User: The target is EspC, an excreted virulence factor from Nocardia.

Target sequence: MADQDFHVVPEALKLEAEEIRQTSGHWDAAKDKIQGTPMDLNALGSFGKDNAAKFNLATARLATKLREGSASIQSAADGLKTCANHFEGLDADYYRKFGYIDAQLGY

Starting binder: EEEEEEEEAEEEVVEKLEAVGDVDDELVDEIKDETNDVVVAVASGASPSERRRARRKLLSALRKSSSADEIVVLFFLARLSFLLSFLSSS

The predicted pose of the binder on its target:
């Protein structure tokens, strides 16, 4: 049994949530790179205009998936942050007692 | 006949971009699942070793997926393949 490991460090959970949120930023960047390079409708000649337009529509669909992926990752980060905030309240009494000892020693 | 060739090229683009979307879905789902496992381990009072294992899995998922660079690379490879296929059939 690891009763002494019931101690949760809410700040560590918040840091992990921030890392998850930063990872979602990579999805936003990928979306921007894909949307920022549309195929010129004339790139395939006048006969290829419809194909270029269809490629751009498929690109937009992928960009939508990347945006939704970023939002899903952000939602996961928010869930972990909510968990951290909950244990911040429970840990307040623990940190108050233990933190007072540390502060007095550091005084 | 030209319409049939355009339809085949469109189907290839859809297949390649759907495959890129599948990679995206897998990476996103891994991050979500590993994050939820950390939340569950903390909320349920799991052992220290179980919490460390869940955290290691999350960090591994974040490093594997910390950039969507693979998705972008796969997209531009699909774009190049589409361009080459169209030009060779033109």
């Amino acid at each position: 049994m690891a009763d002494q490991d019931f101690h949760v460090v809410p700040e560590a959970l918040k840091l992990e949530a921030e890392e998850i949120r930063q990872t979602s930023g990579h999805w936003d960047a990928a979306k921007d790179k894909i949307q920022g390079t549309p195929m010129d409708l004339n790139a395939l000649g006048s006969f290829g205009k419809d194909n270029a337009a269809k490629f751009n529509l498929a690109t937009a669909r992928l960009a939508t998936k990347l945006r939704e992926g970023s939002a899903s990752i952000q939602s996961a980060a928010d869930g972990l942050k909510t968990c951290a905030n909950h244990f911040e309240g429970l840990d307040a009494d623990y940190y108050r007692k233990f933190g007072y000892i540390d502060a007095q020693l550091g005084y | 006949e030209e319409e049939e060739e355009e339809e085949e090229a469109e189907e290839e683009v859809v297949e390649k971009l759907e495959a890129v979307g599948d990679v995206d879905d897998e990476l996103v789902d891994e991050i979500k699942d590993e994050t939820n496992d950390v939340v569950v381990a903390v909320a349920s009072g799991a052992s220290p070793s179980e919490r460390r294992r869940a955290r290691r899995k999350l960090l591994s998922a974040l490093r594997k997926s910390s950039s969507a660079d693979e998705i972008v690379v796969l997209f531009f490879l699909a774009r190049l393949s589409f361009l080459l296929s169209f030009l060779s059939s033109s």

Model: Nothing here is measured: all structures and effects on binding are a model's predictions.

User: With the starting binder as the template, what does E6L do?

Model: E6, in helix 1, only grazes target F47 and N51. The candidate is inferior by the score. Leucine just brushes N51, and binder P48 loses its contact with target D5. These small changes do not clearly explain the result.

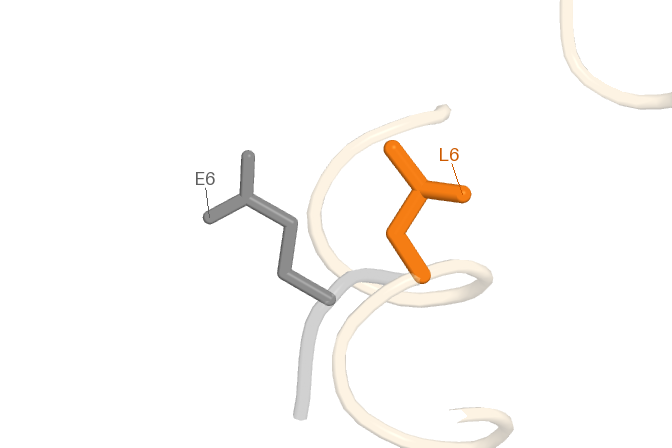
E6L with the old binder overlaid on the new pose, old side chain gray and new orange; target residues, blue in close-ups, are too distant to appear. Each close-up shows one of several predicted models, with close polar atoms joined by dashes; some don't hold up in repeat predictions, and the text doesn't count them.

User: What about T35S/S66L?

Model: T35 in helix 1 rests against target I20, A76 and L80, while S66 in helix 2 makes a backbone hydrogen bond with target H26. By the score, the pair is far inferior. No reliable complex is predicted. Losing threonine's methyl group may loosen the packing, but either mutation could be responsible.

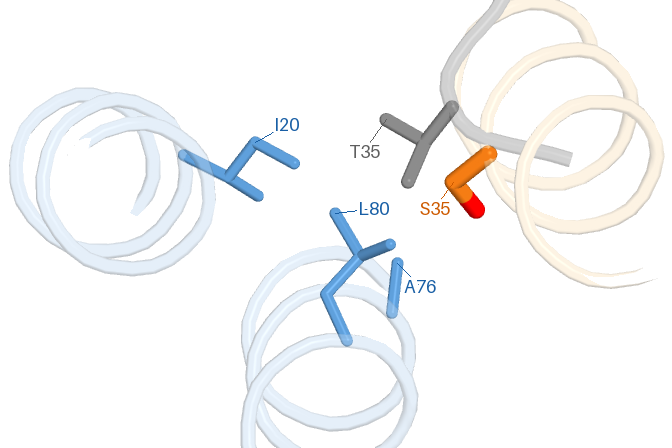
T35S with target I20, A76 and L80.

User: And K32M?

Model: K32, in helix 1, lies against target S72. This mutation alone is far inferior by the score, and the model cannot place the binder with confidence. Lysine's charge may suit this polar spot, though that contact hardly explains so large an effect.

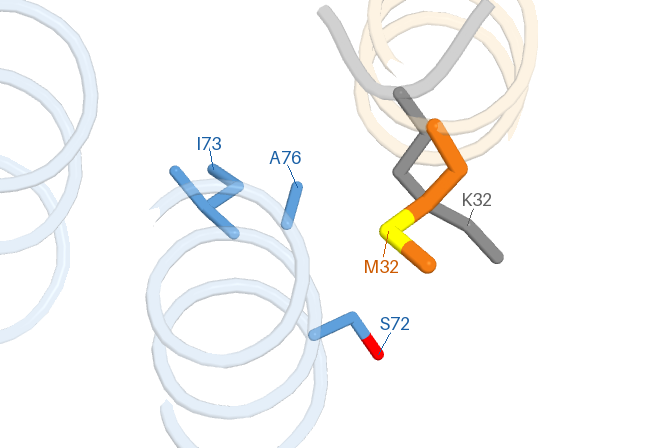
K32M with target S72, I73 and A76.

User: How does G21R/F75L fare?

Model: G21 in helix 1 skims target L62 and K65, and F75 in helix 3 nestles among target I34, F55, T59 and L62. The candidate is far inferior by the score, with no dependable pose. Leucine may underfill that largely hydrophobic patch, or arginine may be unwelcome beside the positive K65.

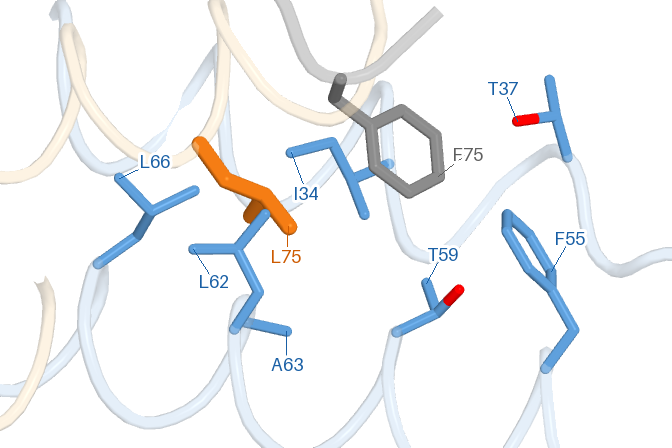
F75L overlaid on the template's pose, with target I34, T37, F55, T59, L62, A63 and L66.

User: What happens with L80Y?

Model: The binder's L80, in helix 3, has no stable contact with the target. The candidate is about level by the score, so the template stays. Tyrosine finds no steady partner either, which probably explains the tolerance. Elsewhere, binder L83 gains target L44 and binder P48 loses target D5.

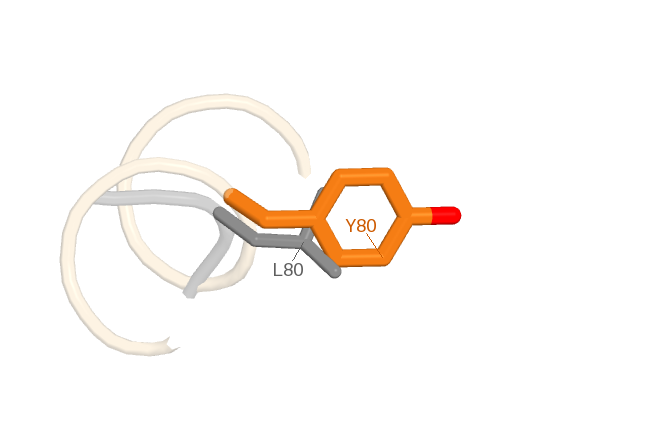
L80Y, with no target residue near enough to show.

User: And S66D/A68F?

Model: S66 has its backbone hydrogen bond with target H26, and A68 in helix 3 sits against target H26 and W27. This pair proves far inferior by the score. Its placement is uncertain, so the effects of the added charge and the added bulk cannot be traced.

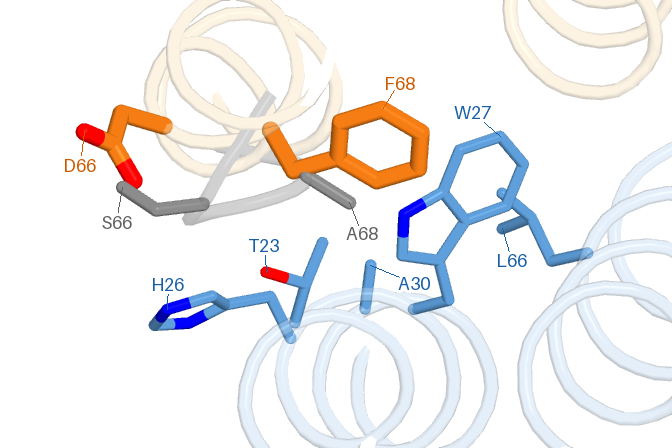
A68F and S66D with target T23, H26, W27, A30 and L66.

User: What does L17S/V39I do?

Model: Both are in helix 1, where L17 meets target A58 and V39 meets target L80 and C83. The result is far inferior by the score, and no convincing complex emerges. A small polar serine may give up useful hydrophobic contact, although this candidate does not separate the mutations.

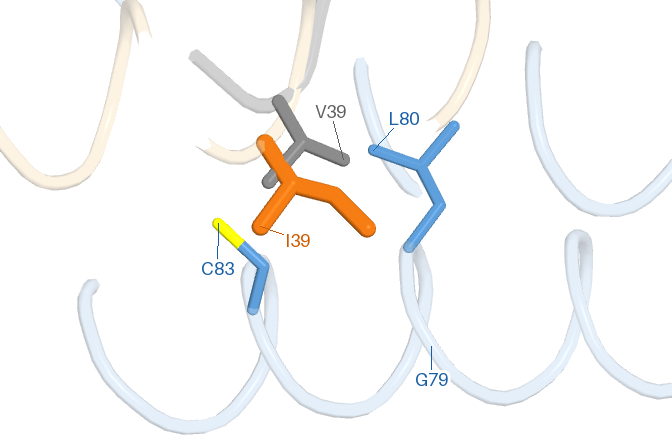
V39I with target G79, L80 and C83.

User: How about L27F?

Model: L27, in helix 1, leans on target W27. By the score, phenylalanine is far inferior, leaving no trustworthy pose. Several binder side chains already surround that tryptophan, so there may be no room for a rigid aromatic ring.

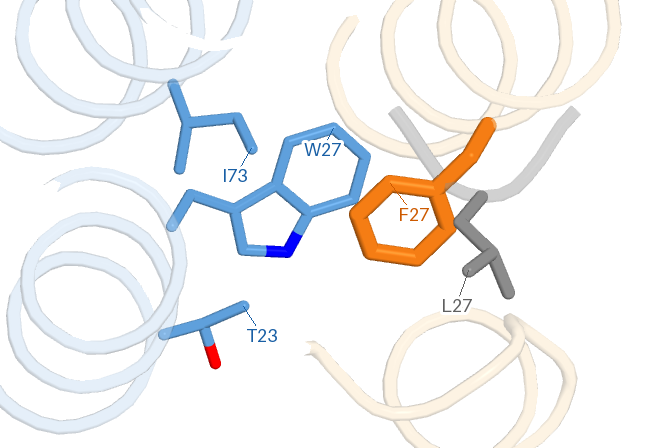
L27F with target T23, W27 and I73.

User: And V38I/R51E?

Model: V38 in helix 1 lightly touches target L13, E16 and L80, and R51 in helix 2 grazes the target stretch from D5 to V8. The candidate is far inferior by the score and cannot be placed reliably. Glutamate might repel target D5, or isoleucine might crowd its neighbours.

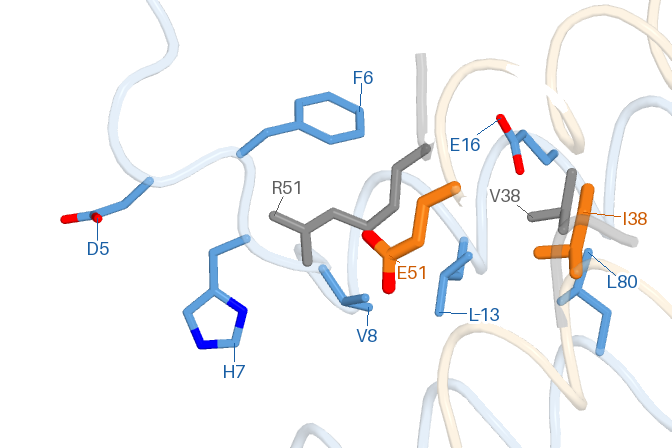
R51E and V38I with target D5, F6, H7, V8, L13, E16 and L80.

User: What comes of L17F/L27F?

Model: These helix 1 leucines contact target A58 and W27, respectively. Replacing both is far inferior by the score, with no settled pose. L27F alone is enough for such a drop, so this says little about L17F.

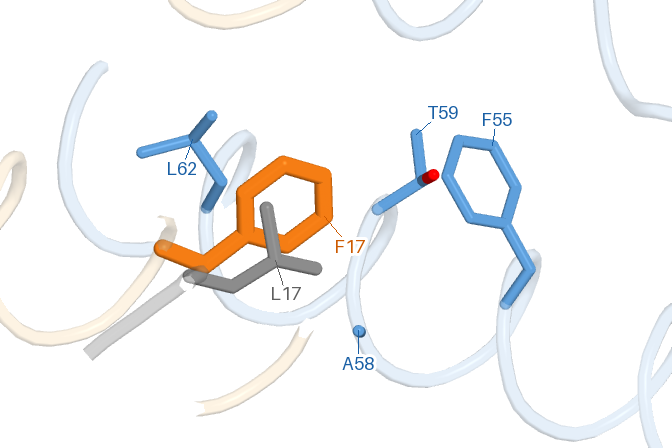
L17F with target F55, A58, T59 and L62.

User: What about A68F/I71L?

Model: In helix 3, A68 touches target H26 and W27, and I71 touches target W27 and L66. The candidate is inferior by the score. F68 keeps alanine's partners and adds target A30 and L66, but L71 has no steady contact, and binder P48 loses target D5. The ring may be displacing its neighbour instead of adding useful packing.

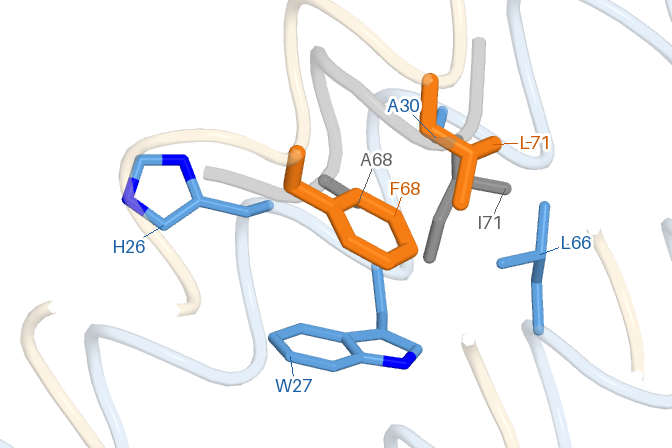
A68F and I71L with target H26, W27, A30 and L66.

User: How does S66L/R79F do?

Model: S66 has the backbone bond with target H26. R79, in helix 3, hydrogen bonds to target T37, including its backbone, and lies against T37 and F55. The pair comes out far inferior by the score, without a credible pose. Phenylalanine cannot make arginine's hydrogen bonds, a plausible cost, but S66L may also contribute.

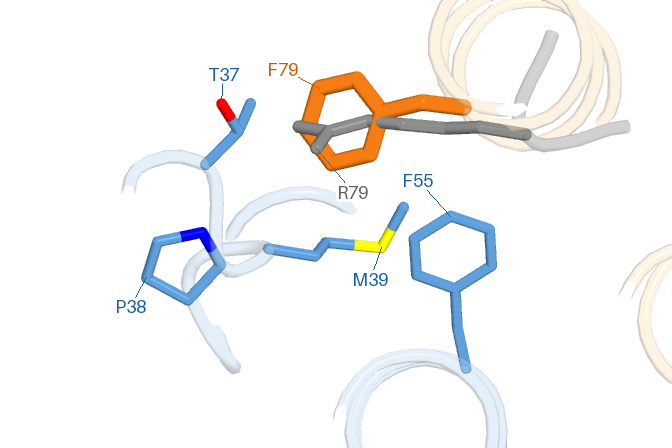
R79F with target T37, P38, M39 and F55.

User: And D24E/R55Y?

Model: D24 in helix 1 hydrogen bonds to target W27 and touches target L66, while R55 in helix 2 forms a salt bridge with target E16. By the score this is far inferior, and the binder's position is unresolved. The longer glutamate could misalign the hydrogen bond, and tyrosine lacks the charge for the bridge.

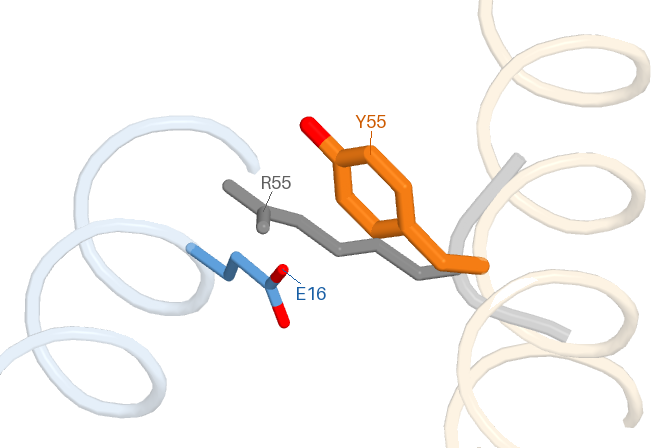
R55Y overlaid on the template's pose, with target E16.

User: What does V42L/D69Y do?

Model: V42 in helix 1 fits among target V8, L13, C83 and F87, and D69 in helix 3 just reaches target K33. The candidate is far inferior by the score. L42 loses C83 but keeps the rest, and Y69 has no steady partner. Binder V14, E18 and D24 gain contacts with target A58, R61 and W27, respectively, while binder K32 loses target S72. Helix 1 may shift, but the contacts do not explain the size of the drop.

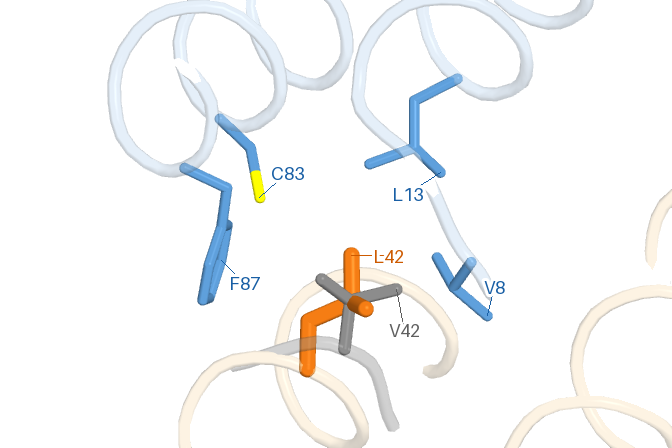
V42L with target V8, L13, C83 and F87.

User: How about V39I/S89L?

Model: V39 contacts target L80 and C83, while S89 in helix 3 has no lasting target contact. This candidate is superior by the score and becomes the template. I39 keeps both partners and adds target G79, whereas L89 remains unengaged. Binder L62 gains target E19, and binder T35 loses target L80.

Isoleucine's extra carbon plausibly fills spare room, though leucine could help by favoring the helix. The result also points to L17S as the likelier problem in L17S/V39I.

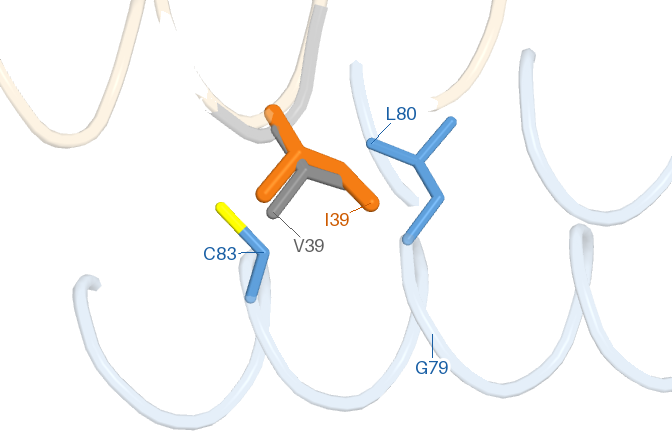
V39I with target G79, L80 and C83.

User: On that template, what does V28S/L80Y do?

Model: V28 in helix 1 is tucked against target W27, G69 and I73, and binder L80 has no steady partner. The pair is far inferior by the score, with no reliable pose, and is not kept. Since L80Y alone is neutral on the earlier template, the likely cause is putting a polar serine into the hydrophobic packing beside W27.

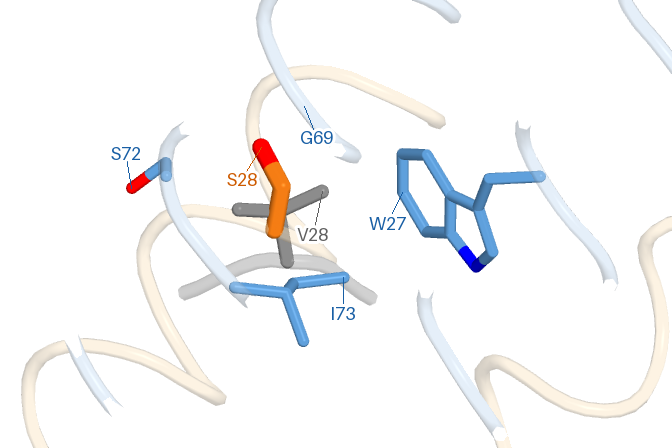
V28S with target W27, G69, S72 and I73.

User: And E10V?

Model: E10, in helix 1, lies against target K54 and forms a salt bridge with it. By the score, the candidate is superior, and the mutation is carried forward. V10 gives up the bridge but touches both N51 and K54 on the target. Exposed salt bridges often contribute little because water competes for the charges, so compact nonpolar packing may be worth more here.

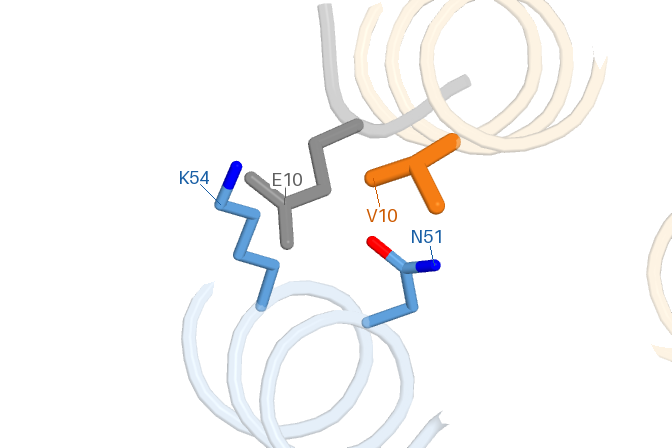
E10V with target N51 and K54.

User: Which design is best overall?

Model: The binder carrying E10V/V39I/S89L is superior to the start by the score, and its interface is predicted with confidence.

Final binder: EEEEEEEEAVEEVVEKLEAVGDVDDELVDEIKDETNDVIVAVASGASPSERRRARRKLLSALRKSSSADEIVVLFFLARLSFLLSFLSLS

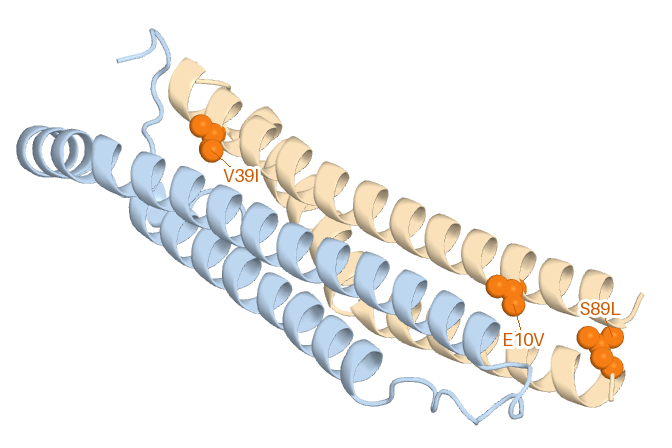
The whole final complex, target pale blue and binder pale orange, with the side chains from E10V/V39I/S89L as orange spheres.

User: What does this target want from a binder?

Model: The predictions favor a long, closely fitted hydrophobic face. Binder L27, V28, I31, S65 and A68 surround target W27, with aliphatic side chains preferred at 27 and probably 28. Binder T35, I39 and V42 cover the patch around target L80 and C83, where beta-branched residues seem to fit. On helix 3, F75, F82, L83 and F86 supply large nonpolar groups for the surface around target M39, L44 and F55. At binder position 10, valine is favored over glutamate.

The favored design also keeps polar links from binder D24, D25, R55, D69 and R79 to target W27, K65, E16, K33 and the T37 backbone, respectively, though no candidate isolates their value.

The predictions argue most directly against phenylalanine at binder position 27, methionine at 32 and, less strongly, leucine at 6. With less certainty, because the mutations come in pairs, they discourage serine at 17, 28 or 35, extra bulk at 42 or 68, a smaller side chain at 75, and aromatic replacements for R55 or R79.